Interviewer: The target is an ATP-binding protein from Propionivibrio: MDRAPQSFPAHPDALPAVLSCVDCCREDIDPDTLIRARIAVEELFMNFVRHARPQGEGESLQAWLEVSCAGGRMDLCFEDSASPFDPFAGLDSVLEALEQPLELRSEGGVGRLLIRQLADSASYSRSDGRNRIELLFAPRSRRWLANV

The starting minibinder is: MPRGYGYVIFRVRLPAEEGRVLVEVKYDGEEIEVEITTRRDPETGEYELSAELVFPEDDDYRVLVLAEVLPSDDPDIAVFLFSVVVYRR

Designer: The structures and binding effects, however plausible, are computed predictions, not measurements.

Interviewer: Before I order the binder substitutions Arg3 to Lys and Leu66 to Tyr, do they hurt binding?

Designer: Yes, predicted binding suffers greatly. Arg3 starts out touching target Ile39 and forming a salt bridge with target Glu42, while Leu66 rests against target Gln117 and Leu118. Tyrosine may be too bulky there, but this candidate cannot be placed reliably, and either change could be responsible.

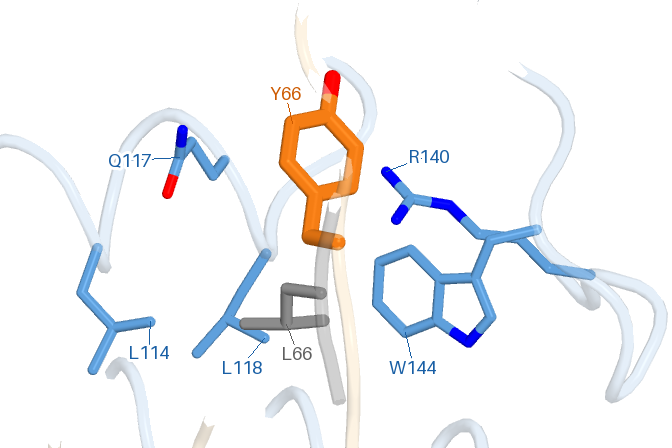
Leu66 to Tyr, with the old side chain gray, the new one orange and target residues, including Gln117 and Leu118, blue. Throughout, dashed lines are the polar contacts of just the one model drawn; the text follows the consensus of the predictions, so the two can differ.

Interviewer: What is the expected effect of Leu64 to Pro with Leu81 to Phe?

Designer: They are expected to diminish binding sharply. Leu64 only grazes the target, and Leu81 contacts target Leu98. No dependable complex emerges afterwards, perhaps because proline disrupts the backbone hydrogen bonding of its strand.

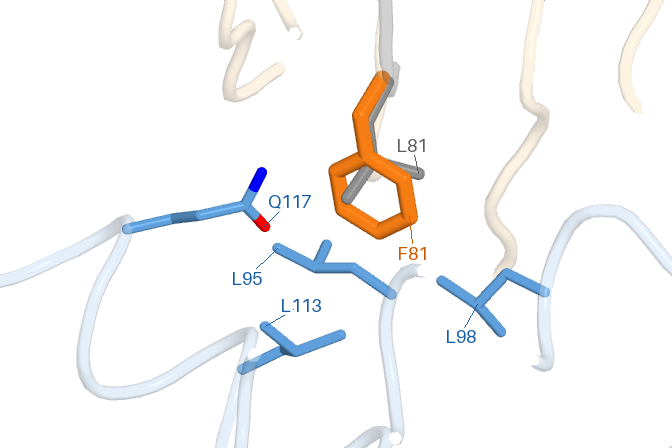
Leu81 to Phe, overlaid on the earlier pose, near target Leu95 and Leu98.

Interviewer: Where does Tyr7 to His with Ala78 to Gly stand relative to the running best?

Designer: About level, as modelled. His7 keeps tyrosine's contacts with target Leu98 and Val110 but loses the hydrogen bond to target Arg105. Gly78 lets go of target Val148, and Leu81 of target Leu98, so these contacts seem dispensable.

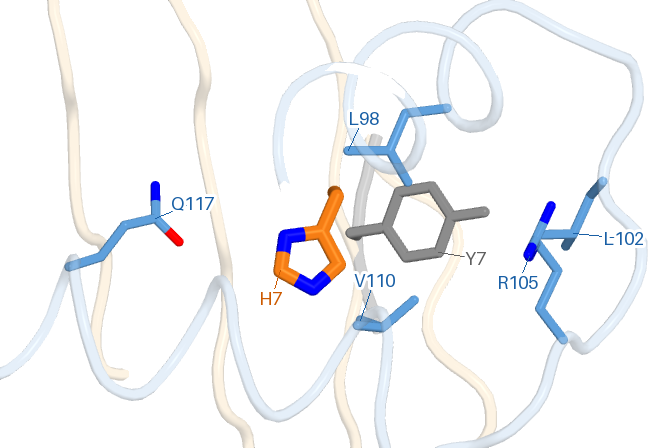
Tyr7 to His beside target Leu98, Arg105 and Val110.

Interviewer: What's the verdict on Asp41 to Leu with Glu68 to Lys?

Designer: Very unfavourable, with no trustworthy binding mode predicted. Asp41 has no steady partner, but Glu68 forms a salt bridge with target Arg116 and a hydrogen bond with target Gln117. Lysine plausibly turns that charge attraction into repulsion.

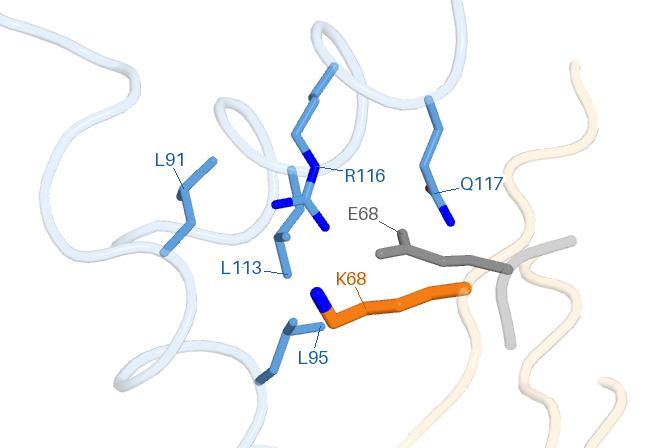
Glu68 to Lys, overlaid on the earlier pose, near target Arg116 and Gln117.

Interviewer: Do Leu81 to Ile and Val85 to Arg hurt binding?

Designer: Yes, severely in the prediction, leaving the binder's placement uncertain. Leu81 originally meets target Leu98, and Val85 sits against target Ile39 and Leu114. That greasy patch probably suits a long, charged arginine poorly.

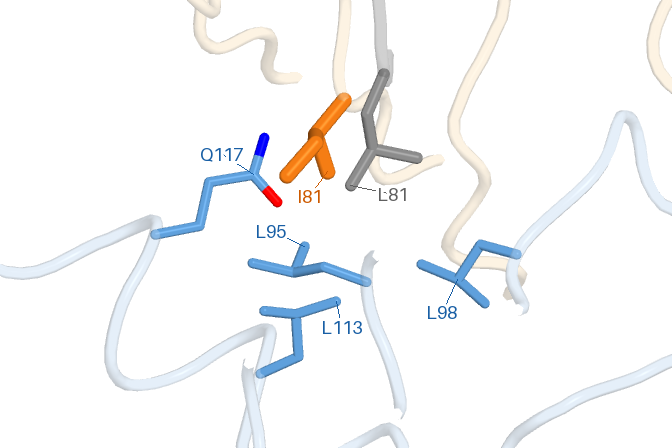
Leu81 to Ile near target Leu95, Leu98 and Leu113.

Interviewer: Before I order Tyr7 to His with Glu46 to Gln, does binding suffer?

Designer: No, the predicted effect is essentially neutral. His7 again keeps target Leu98 and Val110 while losing target Arg105, and Leu81 loses its contact. Position 46 trades target Leu145 for neighbouring Ala146, suggesting its charge matters little.

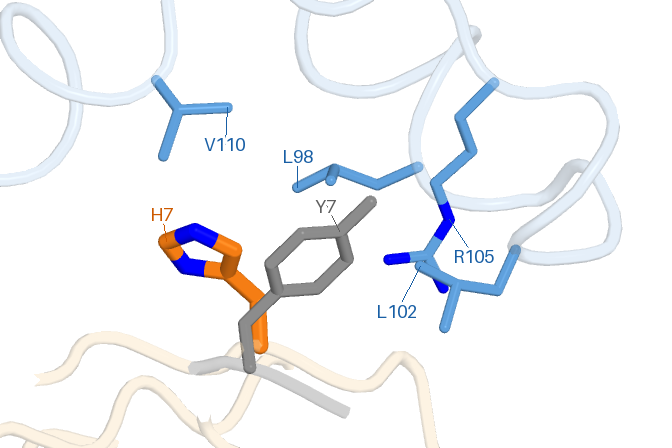
Tyr7 to His with target Leu98, Leu102, Arg105 and Val110.

Interviewer: Briefly, what should I expect from Leu66 to Asn with Ala78 to Phe?

Designer: Weaker predicted binding. Asn66 exchanges leucine's packing for hydrogen bonds to the target's Arg140 and Gln117 backbone. Phe78 leaves target Val148 and only brushes target Asn147, while Tyr7 loses target Arg105. The new polar contacts may not repay the lost packing.

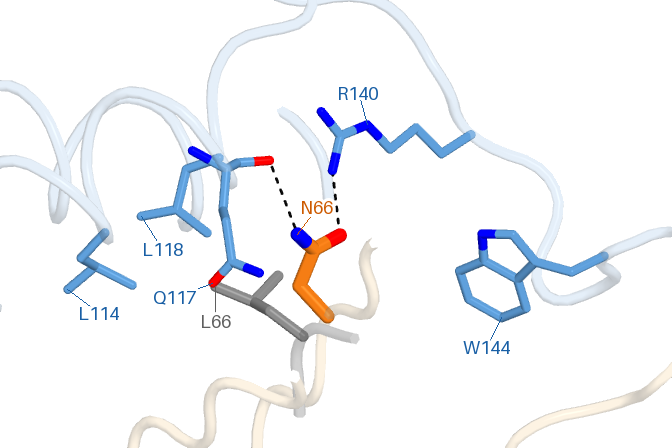
Leu66 to Asn among target Gln117, Leu118 and Arg140.

Interviewer: How does Val65 to Ile with Ala67 to Gly compare with the running best?

Designer: Roughly level in predicted binding. The binder shifts, and previously unengaged position 65 makes a backbone hydrogen bond with target Ala146. Gly67 replaces alanine's packing against target Trp144 with another such bond. Losses elsewhere, including Leu70 against target Leu95, may offset these gains.

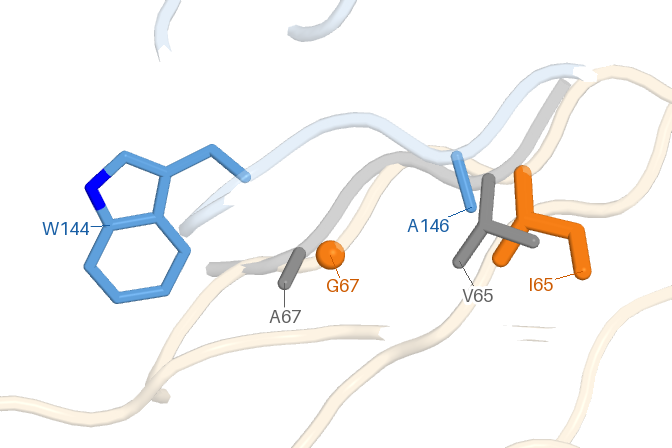
Val65 to Ile and Ala67 to Gly beside target Trp144 and Ala146.

Interviewer: What's the verdict on Asp41 to Arg with Val85 to Arg?

Designer: Strongly unfavourable, with no credible complex modelled. Asp41 has no lasting contact to lose, whereas Val85 covers target Ile39 and Leu114. Suspicion again falls on arginine at that hydrophobic site, though no candidate isolates it.

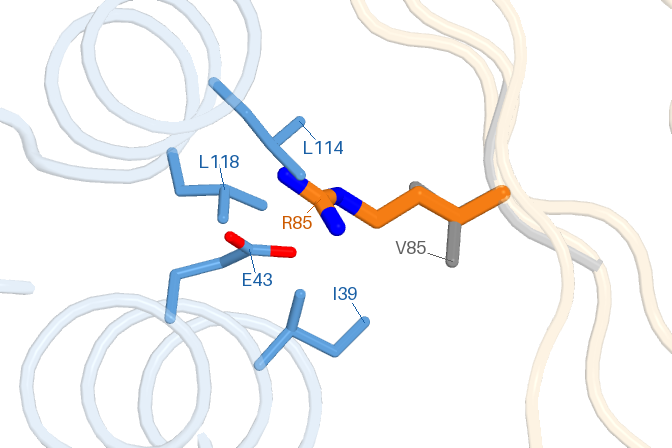
Val85 to Arg, overlaid on the earlier pose, near target Ile39 and Leu114.

Interviewer: Do Arg3 to Tyr and Tyr7 to Glu hurt binding?

Designer: Yes, they are predicted to. Tyr3 retains target Ile39 but loses the salt bridge to target Glu42. Glu7 pairs with target Arg105 but gives up the ring's packing against target Leu98 and Val110. The binder shifts, and the new charge pair apparently cannot compensate.

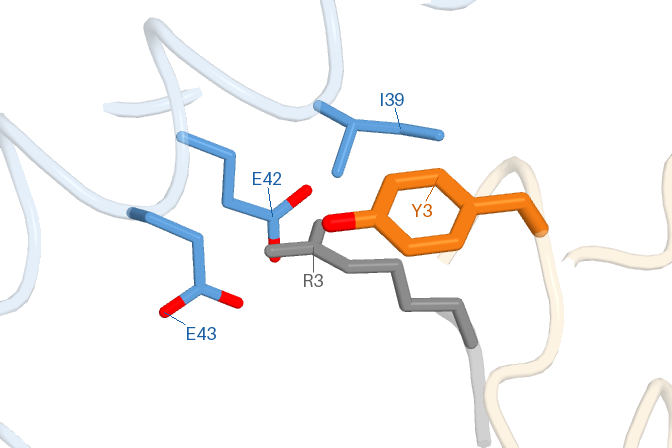
Arg3 to Tyr near target Ile39, Glu42 and Glu43.

Interviewer: Before Met1 to Arg and Glu68 to Tyr go on the order sheet, do they harm binding?

Designer: Yes, predicted binding falls steeply, and no reliable arrangement remains. Met1 only skims the target, so losing Glu68's bonds to target Arg116 and Gln117 to a bulky ring seems the likelier cause.

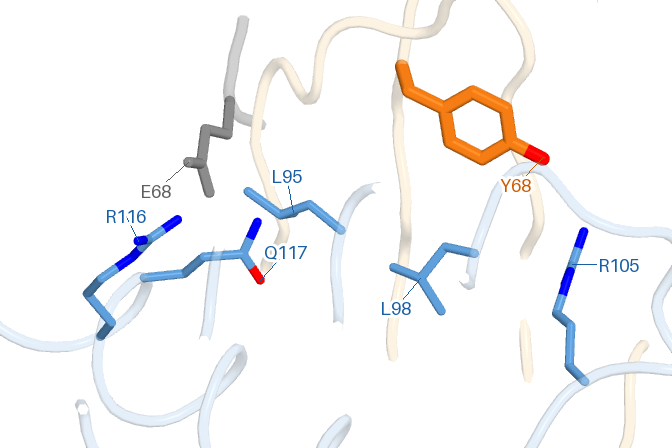
Glu68 to Tyr, overlaid on the earlier pose, near target Arg116 and Gln117.

Interviewer: For my report, what is expected of Glu46 to Phe with Val65 to Ile?

Designer: Greatly diminished binding is expected, with the new contacts unresolved. Glu46 lies against target Leu145, and Val65 has no steady contact. Isoleucine is tolerated in the earlier pairing, which tentatively implicates phenylalanine.

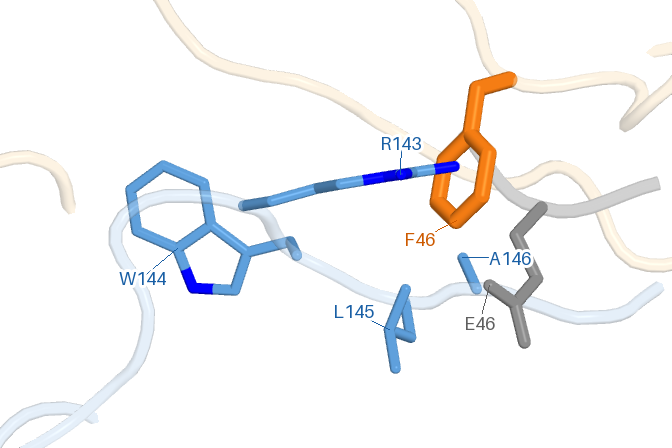
Glu46 to Phe, overlaid on the earlier pose, near target Trp144 and Leu145.

Interviewer: Where does Ser50 to Glu with Glu68 to Asp stand against the running best?

Designer: Far ahead in the prediction, so it replaces the starting design as the running best. Position 50 has no steady contact before or after. Asp68 keeps the hydrogen bond to target Gln117 and nestles against it, but loses the salt bridge to target Arg116. The binder shifts: Met1 reaches target Leu15, Tyr5 reaches target Ile39, and Arg3 leaves target Glu42 for the like-charged target Arg50. The shorter acid may allow a better overall fit, though neither substitution can claim sole credit.

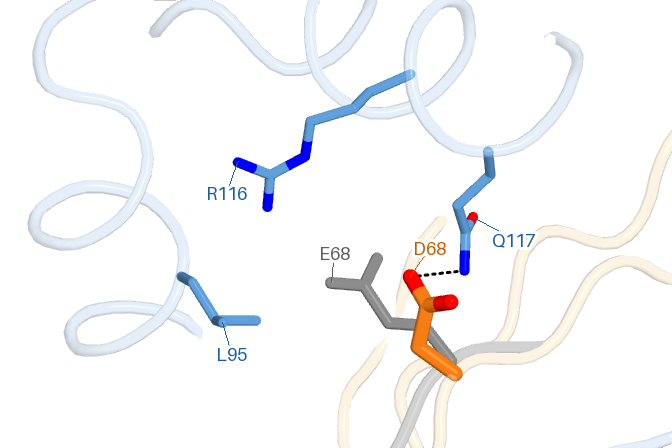
Glu68 to Asp beside target Leu95, Arg116 and Gln117.

Interviewer: What's the verdict on Val69 to Arg with Phe80 to Trp?

Designer: Neutral, with predicted binding about unchanged, so neither is kept. Arg69 gives up valine's contact with target Val148 at little apparent cost, and neither ring at position 80 steadily engages the target.

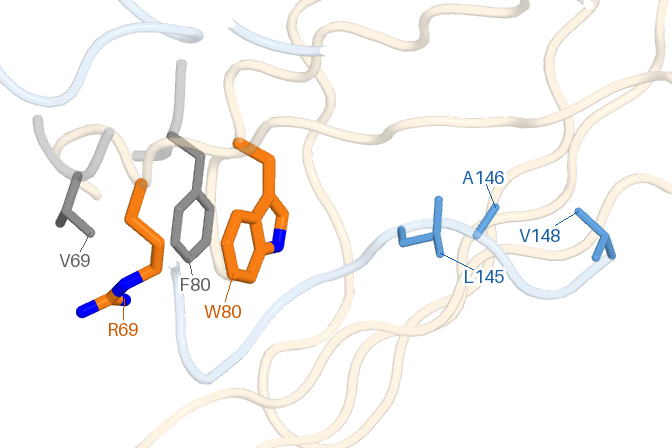
Val69 to Arg and Phe80 to Trp with target Leu145, Ala146 and Val148.

Interviewer: Do Tyr7 to Ser and Phe10 to Tyr hurt binding?

Designer: Yes, modelled binding weakens. Tyr7 now lies against the target's Glu43 and Leu114 and hydrogen-bonds to its Gly111 backbone, whereas serine hardly reaches the surface. Position 10 moves from a glancing contact to resting on target Leu104, apparently too little to replace the missing ring.

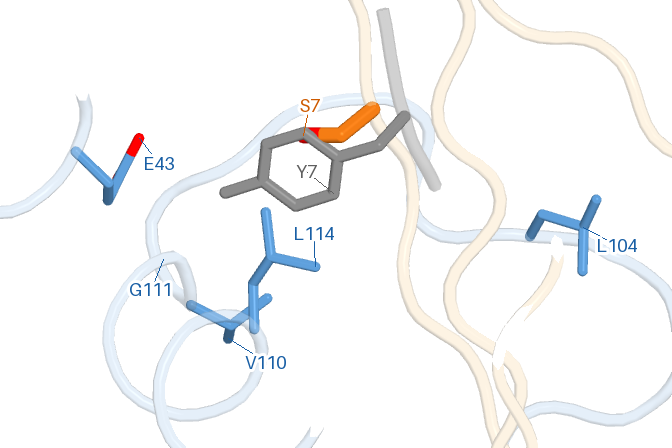
Tyr7 to Ser near target Glu43, Gly111 and Leu114.

Interviewer: Before I order Ile9 to Val with Arg11 to Leu, does binding suffer?

Designer: No, they are predicted to help, and both join the running best. Val9 keeps target Val110 and Leu113 but releases target Leu114. Leu11 retains target Leu98 and adds target Glu99. A nonpolar side chain may suit that leucine neighbour better, though the two effects cannot be separated.

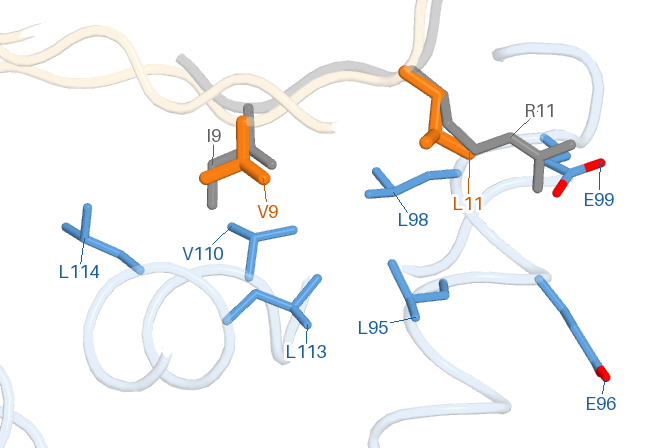
Ile9 to Val and Arg11 to Leu near target Leu98, Glu99, Val110 and Leu113.

Interviewer: What is the expected effect of Val9 to Tyr with Asp68 to Thr?

Designer: They are expected to diminish binding. Tyr9 adds target Arg105 to valine's contacts, and Thr68 still hydrogen-bonds to target Gln117. However, the binder shifts and Tyr7 loses packing against target Glu43 and Gly111. Either the added bulk or the lost charge could be responsible.

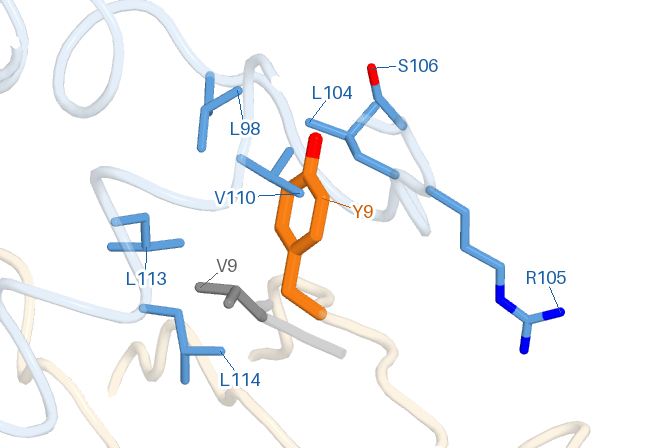
Val9 to Tyr among target Arg105, Val110 and Leu113.

Interviewer: Where does Ile32 to Phe with Val63 to Pro stand?

Designer: Ahead in predicted binding, and it becomes the running best. Position 32 makes no steady target contact either way, and Pro63 drops valine's contact with target Val148. The benefit looks indirect: Tyr47 and Leu49 gain backbone hydrogen bonds with target Leu145 and Arg143, respectively, and Asp41 meets target Trp144.

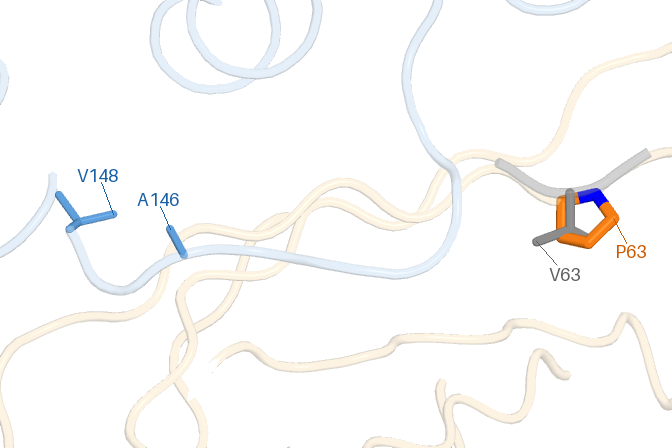
Val63 to Pro near target Ala146 and Val148.

Interviewer: Do Tyr7 to Arg and Val9 to Tyr hurt binding?

Designer: Yes, heavily, with no convincing complex predicted. Tyr7 hydrogen-bonds to target Glu43 and Gly111 while leaning on target Leu114, and Val9 touches target Val110. Arginine may not reproduce the ring's fit, and Tyr9 may crowd it.

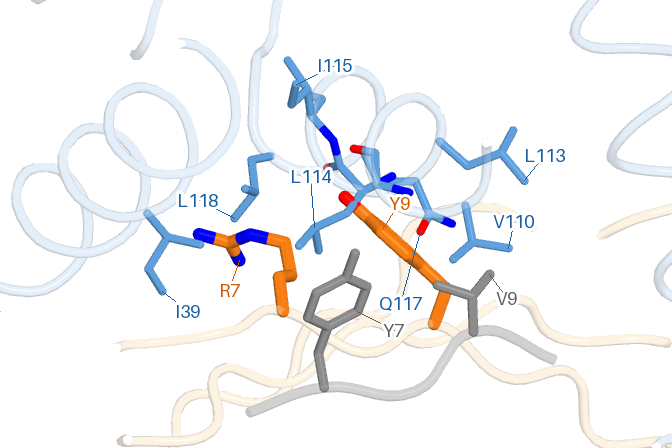
Tyr7 to Arg and Val9 to Tyr, overlaid on the earlier pose, near target Val110, Gly111 and Leu114.

Interviewer: Which design is best overall?

Designer: The one carrying Ile9 to Val, Arg11 to Leu, Ile32 to Phe, Ser50 to Glu, Val63 to Pro and Glu68 to Asp. It has a confidently modelled interface and is predicted to bind far better than the start: MPRGYGYVVFLVRLPAEEGRVLVEVKYDGEEFEVEITTRRDPETGEYELEAELVFPEDDDYRPLVLADVLPSDDPDIAVFLFSVVVYRR

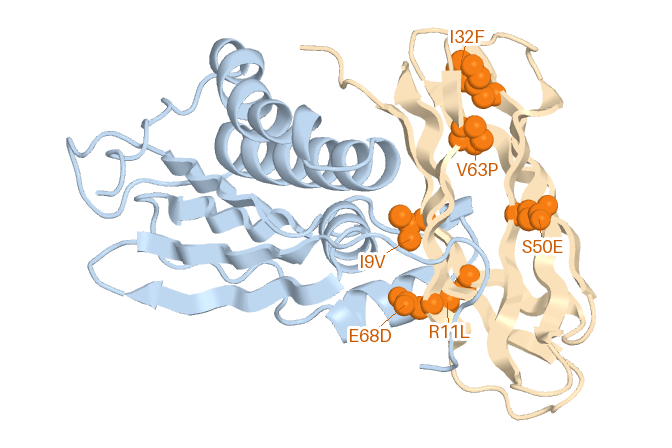
The final complex, with the target pale blue, the binder pale orange and the substituted side chains as orange spheres.

Interviewer: What does this target want from a binder?

Designer: The predictions favor strands that lay aromatic and aliphatic side chains across its helices. Binder Tyr5 and Tyr7 combine packing with hydrogen bonds around target Glu43, compact Val9 meets target Val110, and Leu11 covers target Leu98. Target Gln117 is surrounded by nonpolar Leu66 and Leu81 and the short hydrogen-bonding Asp68 and Ser83. Binder residues 47 to 49 and Val69 pair through their backbones with the target's tail, where Glu48 adds a salt bridge to target Arg143.

The predictions disfavor nonaromatic residues at binder position 7, tyrosine at 9, phenylalanine at 46, replacing Leu66, losing the acid at 68, and arginine at 85. Proline accompanies a gain at 63 but a large loss at 64. Because the substitutions come in pairs, each of these preferences remains an inference.